# Interface substitutions in a minibinder against FliS

The target is FliS, a flagellar export chaperone from Micrococcales. Its binding site spans several helices and an adjoining loop, mixing hydrophobic patches with charged side chains.

Target sequence: MTTALFAPQLSAPQQSAQPTAQPSAAQLAAAQAKRAQLNRDAVLSATPVRLLTMLYDRLMLDLARAETAQVGENWPVASENLLHAQAIVDELTTSLNVTAWDGADGLLAIYTYVSNALIGANIHRDVARTRESIVLLEPLRQAWHEAAGALPAPQTAPSGEGYRGVA

Starting 72-residue minibinder: NKKEKKKRIKRLLTMSPKEMEKEYSEINKLAKELGEISEEDKKIIKKFFKNLKSKEMKKFIMEEMKFWKELD

In silico complex, binder last:
Amino acid sequence: MTTALFAPQLSAPQQSAQPTAQPSAAQLAAAQAKRAQLNRDAVLSATPVRLLTMLYDRLMLDLARAETAQVGENWPVASENLLHAQAIVDELTTSLNVTAWDGADGLLAIYTYVSNALIGANIHRDVARTRESIVLLEPLRQAWHEAAGALPAPQTAPSGEGYRGVA
Amino acid sequence: NKKEKKKRIKRLLTMSPKEMEKEYSEINKLAKELGEISEEDKKIIKKFFKNLKSKEMKKFIMEEMKFWKELD
Repeated sequence: MTTALFAPQLSAPQQSAQPTAQPSAAQLAAAQAKRAQLNRDAVLSATPVRLLTMLYDRLMLDLARAETAQVGENWPVASENLLHAQAIVDELTTSLNVTAWDGADGLLAIYTYVSNALIGANIHRDVARTRESIVLLEPLRQAWHEAAGALPAPQTAPSGEGYRGVA
Repeated sequence: NKKEKKKRIKRLLTMSPKEMEKEYSEINKLAKELGEISEEDKKIIKKFFKNLKSKEMKKFIMEEMKFWKELD
């Protein structure tokens, strides 16, 4: 706790980058464009199993960003991320084959609950509902990643984990 | 259909949150909060997580993965 400041060290002007030499605005834009291109290429070439785990990874990223924005009272950014998270949950819900599985009722109930919770988190500016959704969804994300790792790998198999998991 | 579904998923994974806001903000204005989760749904959710590591749940996860494989 180096600083007992009311804001994190990074919040004081935040307009400064690193304490050392900083890339130019053009260099930052080029790096961001390259990362966006790599992400798009990865998505376009992904197997369907990979798309599922990527959806869960993105969903959790949206929720983390929404939580951070809610804590910082950046309500426009919170809303953007919550709406994107809702769209992912809706897609997961419509992708669920509930007629084939008794256990699918539980997953459907979770998706329905989370969808309603994220609407309420946005409308009422309620970070507790965002946090609850993260708690409910993270174990599912891990279960999907474990199942994906148990399948024969495609050519672009997960060469390691970019994701830490709960451990 | 499967082709449109994959296209929609890939778009979700590549679009920014701002790009989604226009499409979804009207839904939130019209949607009323449906109220608190029912006690029945709470029981269903608790049961689901109680069994998350069970053989039954692993079978369900693998069957869902088969469905996703069929999107090709």

All structures and effects on binding reported here are computed rather than measured. Each design modifies the baseline, the best binder up to that point, and every substitution is in the binder.

## 1. I45F/E64S

Binder I45, in helix 3, contacts target A109, I110 and Y113, while E64, in helix 4, touches target L96 and W144. I45F/E64S is expected to hurt binding and is dropped. F45 keeps the same partners, but S64 loses L96. Either serine's short reach or phenylalanine's bulk could be responsible.

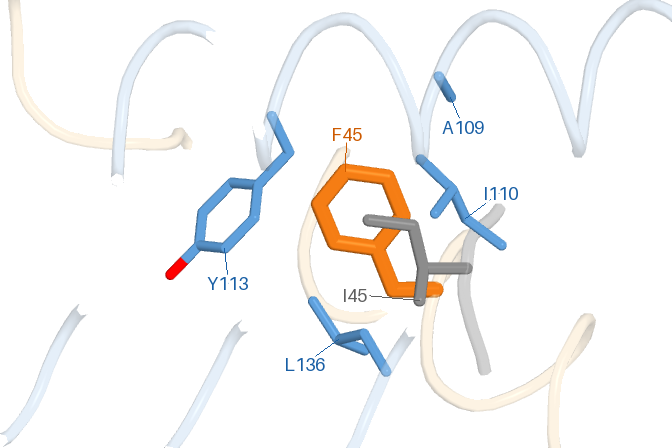
I45F is shown with the old side chain in gray, the new one in orange, and target A109, I110 and Y113 in blue. Throughout, dashed lines are the polar contacts of just the one model drawn; the description keeps to bonds found in a majority of the models.

## 2. N28Y/W68T

N28, in binder helix 2, touches target L83 and hydrogen-bonds to Q86; W68, in helix 4, lies against target L52, L55 and S95. Replacing both is expected to hurt severely. The complex cannot be modelled reliably, so loss of tryptophan's broad hydrophobic surface is only a possible cause.

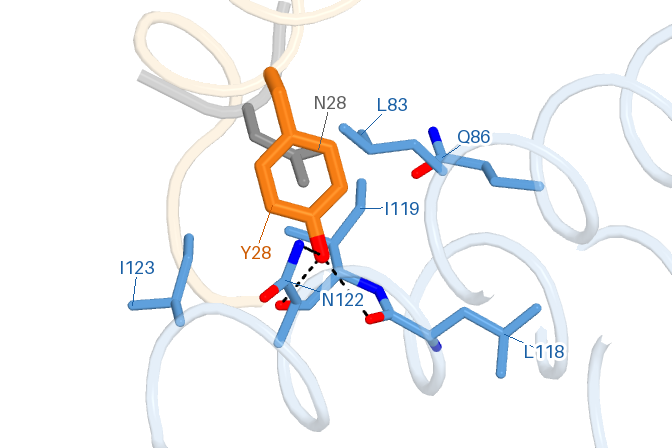
N28Y is shown with target L83, Q86 and I119.

## 3. A31I

Binder loop residue A31 only grazes target I119. Enlarging it to isoleucine is expected to hurt. I31 now rests on I119, but binder L52 and E64 lose target P139 and L96, respectively. The added bulk may shift how the binder sits.

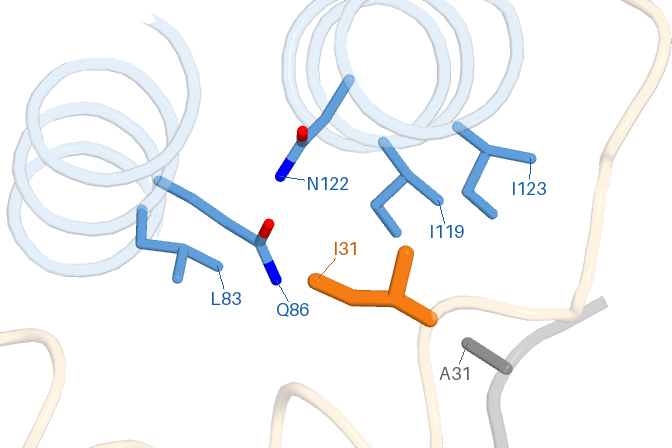
A31I is shown with target I119, N122 and I123.

## 4. K59R

K59, in binder helix 4, makes marginal contact with target W101. K59R is expected to make little difference and is not kept. The arginine finds no stable partner, suggesting a peripheral position.

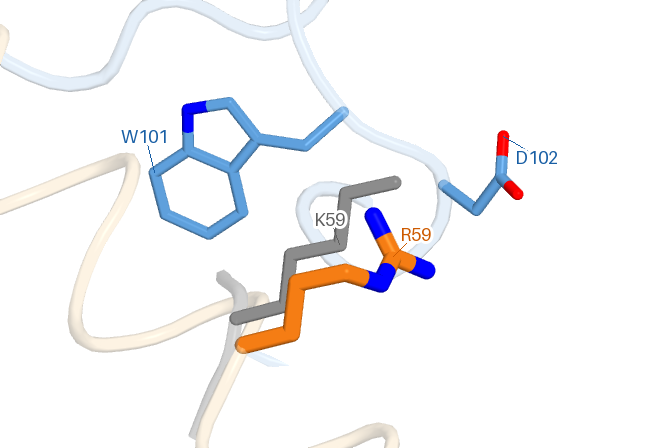
K59R is shown with target W101 and D102.

## 5. E21S

E21, in binder helix 2, touches target L83 and the like-charged E80. With serine here, predicted binding is essentially unchanged, and the baseline stands. S21 still touches E80 but loses L83, and several distant contacts shift. Lost packing may offset the relief of charge repulsion.

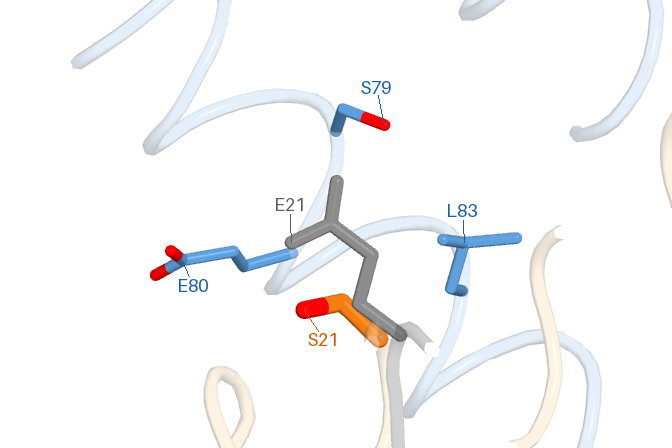
E21S is shown with target S79, E80 and L83.

## 6. L13F/E33V

L13, in binder helix 1, nestles against target V43, M54 and L55, and its backbone hydrogen-bonds to R58. Binder loop residue E33 has no consistent partner. L13F/E33V is expected to hurt greatly. No dependable binding mode emerges; the ring may crowd leucine's site, though E33V could also contribute.

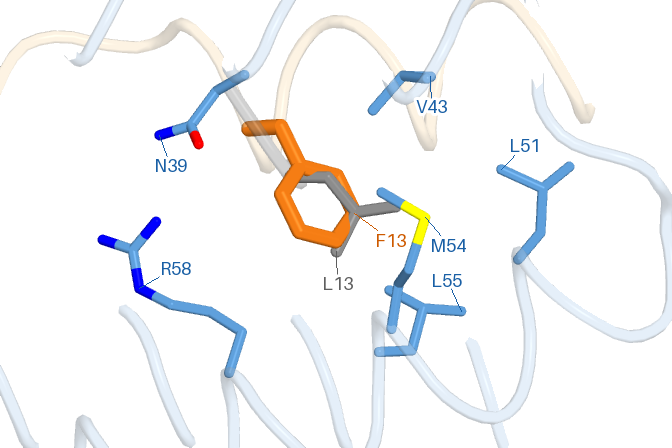
L13F is shown with target V43, M54, L55 and R58.

## 7. L12I

L12, in binder helix 1, contacts target A87 and E91 and makes a backbone hydrogen bond to H84. L12I is expected to help and enters the baseline. I12 retains H84 and E91 while exchanging A87 for I88, so its branching may fit this helix face better. Farther away, binder E64 gains a hydrogen bond to the target N97 backbone, and binder M65 reaches target L151.

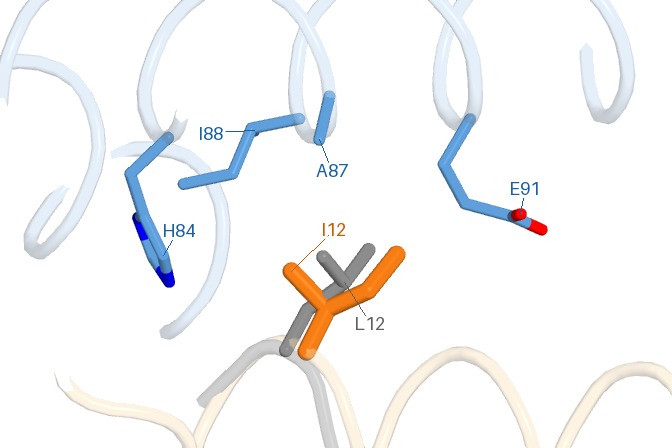
L12I is shown with target H84, A87, I88 and E91.

## 8. I45L/E56F

Binder I45 sits on target A109, I110 and Y113, and E56, in helix 4, brushes target W101. Together, the substitutions are expected to hurt badly. L45 keeps its partners and F56 meets target D102, while binder E33 loses the links it has in this baseline to target H124 and R129. Those losses, or a nonpolar ring beside aspartate, may explain the cost.

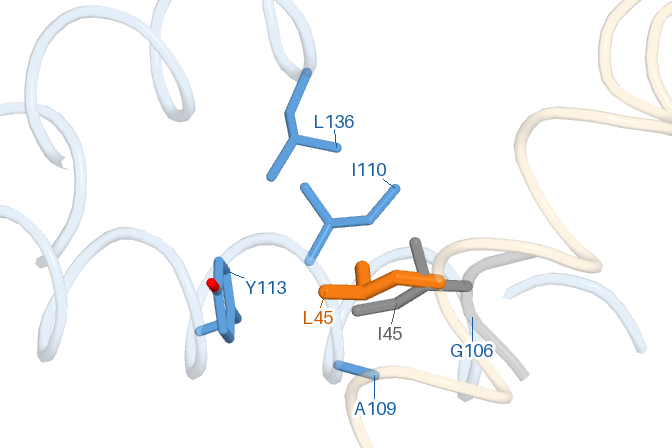
I45L is shown with target A109, I110 and Y113.

## 9. L30M/K69V

L30, in binder helix 2, makes no lasting target contact, whereas K69, in helix 4, touches target V49. L30M/K69V is expected to be neutral and is set aside. M30 stays unengaged and V69 preserves the V49 contact, which may be why little changes, although binder D72 loses target P48.

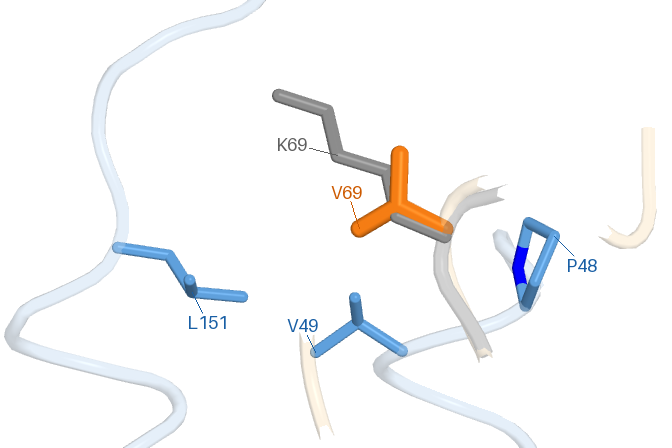
K69V is shown with target P48, V49 and L151.

## 10. K10W

K10, in binder helix 1, runs along target V43, L44 and L51 and hydrogen-bonds to the L44 backbone. Tryptophan here is expected to hurt sharply. W10 keeps V43 and L44 and reaches target R40, but gives up L51 and the hydrogen bond. The site appears to suit a slender chain with a polar tip better than a rigid ring.

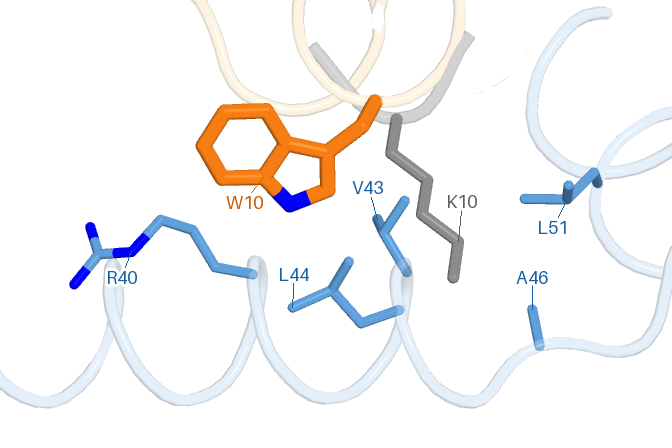
K10W is shown with target R40, V43, L44 and L51.

## 11. M65L

M65, in binder helix 4, occupies a hydrophobic patch formed by target V49, L52, W144, A147, A148 and L151. M65L is expected to help and is carried forward. L65 loses L52 and W144 and keeps the rest, so the contacts alone do not explain the gain. Leucine may sacrifice less flexibility on binding.

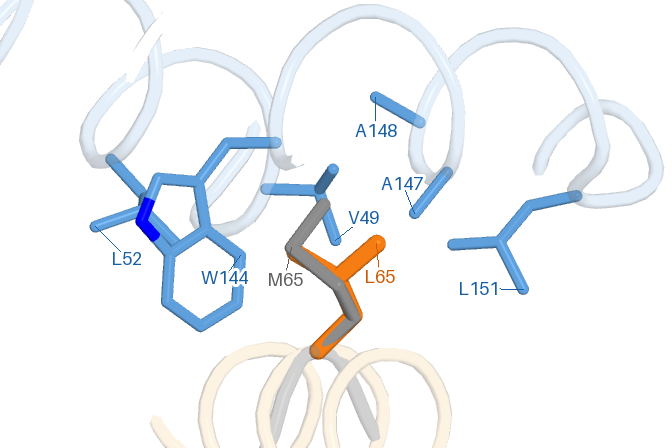
M65L is shown with target V49, W144, A147, A148 and L151.

## 12. Y24L/K47R

Y24, in binder helix 2, covers target L83, Q86 and A87 and hydrogen-bonds to D90; K47, in helix 3, has no regular partner. This pair of substitutions is expected to hurt severely. L24 retains only L83, and R47 remains unengaged. Losing tyrosine's ring and hydroxyl is the likelier cause, though it is not tested alone.

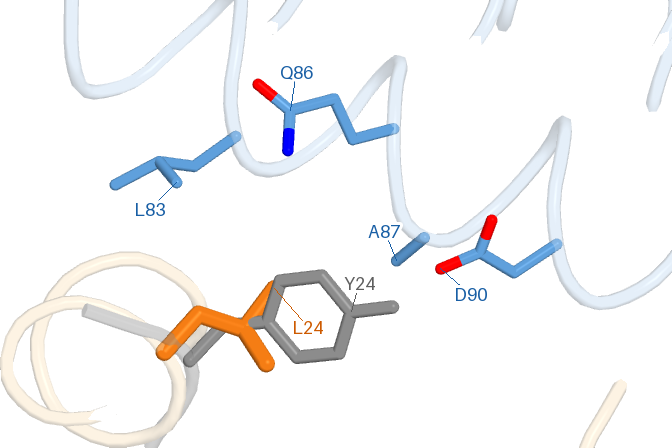
Y24L is shown with target L83, Q86, A87 and D90.

## 13. L13W/F60I

Binder L13 contacts target V43, M54 and L55, with backbone hydrogen bonds to N39 and R58. F60, in helix 4, lies against target A100, W101, G103, A104 and L107. L13W/F60I is expected to hurt greatly, and the binder's placement becomes uncertain. As in design 6, an aromatic residue may be too large for position 13, but a second substitution again clouds the inference.

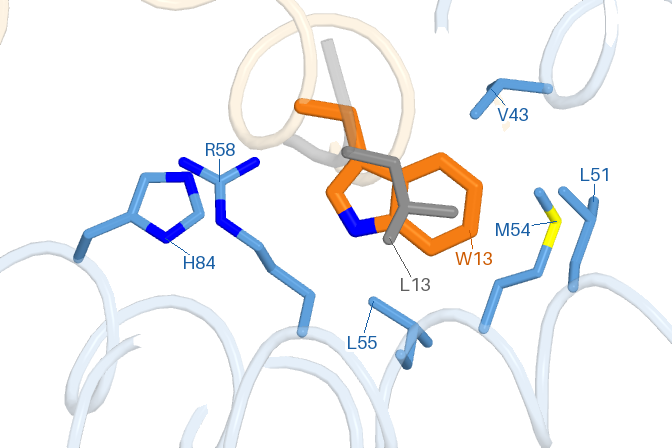
L13W, laid onto the baseline pose, is shown with target V43, M54, L55 and R58.

## 14. K6L/F60K

K6, in binder helix 1, skims target P48 and L51, while binder F60 rests on target W101 and its neighbours. K6L/F60K is expected to help, and both substitutions join the baseline. L6 settles against P48. K60 keeps W101, hydrogen-bonds to the target A100 backbone and forms a salt bridge with target D105. Binder F48, I61 and E64 also gain contacts with W101. Nonpolar packing at position 6 and charge pairing at position 60 are both plausible contributors, and their effects cannot be separated.

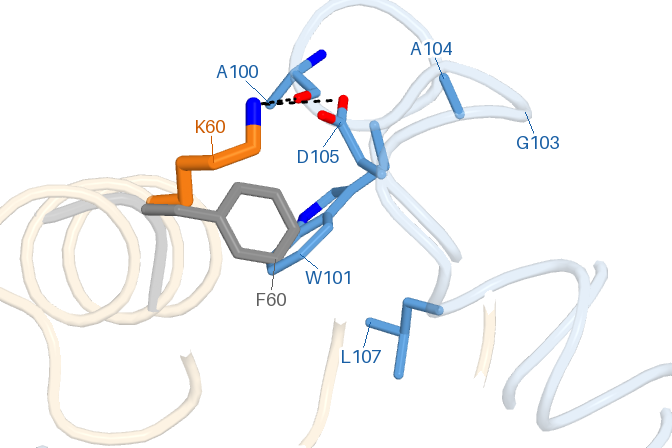
F60K is shown with target A100, W101 and D105.

## 15. P17K/I45Y

P17, in binder helix 2, touches target E80 and N81, and binder I45 contacts target A109, I110 and Y113. The double substitution is expected to hurt. K17 hydrogen-bonds to N81 but brings positive charge near target R58 and R65, and binder M15 loses its backbone hydrogen bonds to target R58 and H84. Y45 trades A109 and Y113 for target L136. Either disturbance could account for the decline.

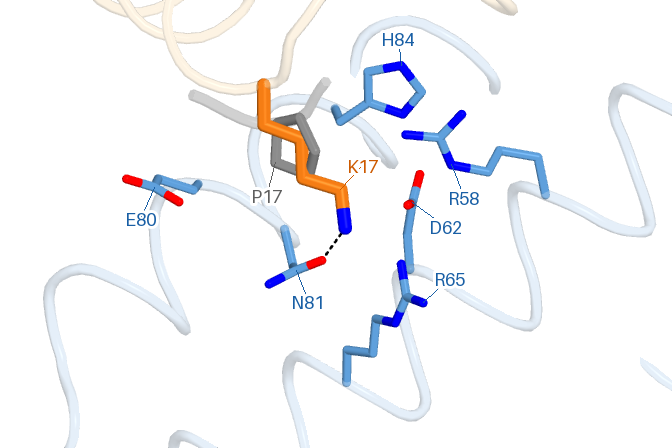
P17K is shown with target R58, R65, E80 and N81.

## 16. L65V

In the current baseline, binder L65 contacts target W144, A147, A148 and L151. Valine is expected to serve about equally well, so leucine stays. V65 loses the alanines but picks up target V49, suggesting that the patch accepts either compact, branched side chain.

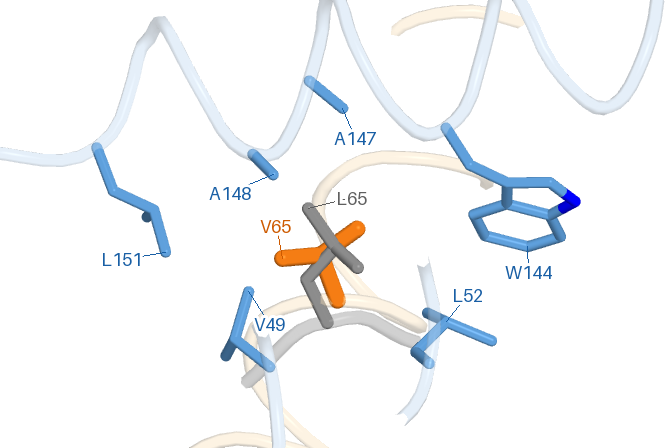
L65V is shown with target V49, W144 and L151.

## 17. E21D/L65Y

Binder E21 lies beside target E80 and L83, and binder L65 occupies the patch around target W144. E21D/L65Y is expected to hurt badly. D21 keeps the same contacts and charge, whereas Y65 gains target V49 but loses W144 and L151. Binder K60 also loses its hydrogen bond to target A100. A poor fit of the bulky, polar-tipped tyrosine seems likely, although E21D cannot be excluded.

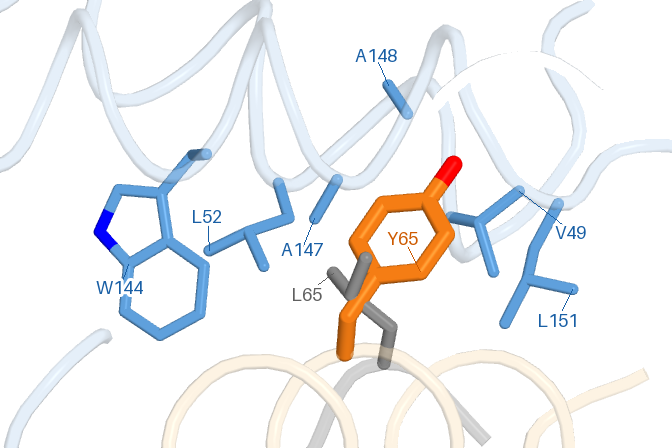
L65Y is shown with target V49, W144, A147, A148 and L151.

## Final design and interface preferences

The best design is design 14, which carries K6L/L12I/F60K/M65L and is predicted to bind far better than the starting sequence.

Final sequence: NKKEKLKRIKRILTMSPKEMEKEYSEINKLAKELGEISEEDKKIIKKFFKNLKSKEMKKKIMEELKFWKELD

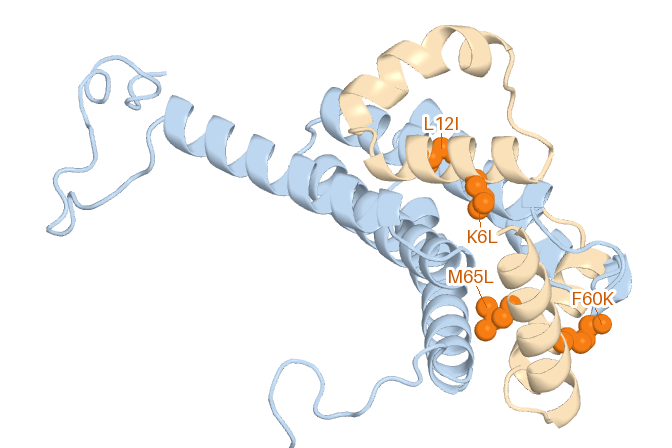
The final complex is shown with the target in pale blue, the binder in pale orange, and side chains that differ from the start as orange spheres.

In binder helix 1, the predictions favor isoleucine at position 12, near target E91, and lysine at 10, which combines packing with a hydrogen bond to the target L44 backbone. In helix 4, they favor leucine or valine at 65, facing the hydrophobic patch around target W144 and L151. These preferences rest on single substitutions.

Paired substitutions give more tentative support to leucine at 13 against target M54 and L55, proline at 17, tyrosine at 24 over target A87, isoleucine at 45 against target I110, and tryptophan at 68 against target L52 and L55. Leucine at 6, on target P48, and lysine at 60, paired with target D105, are favored together.

The predictions argue against tryptophan at 10 and added bulk at 31 and, less certainly, against aromatic rings at 13, 45 and 65 or positive charge near target R58 and R65. Overall, they favor side chains that fit the hydrophobic patches closely while preserving the hydrogen bonds around them.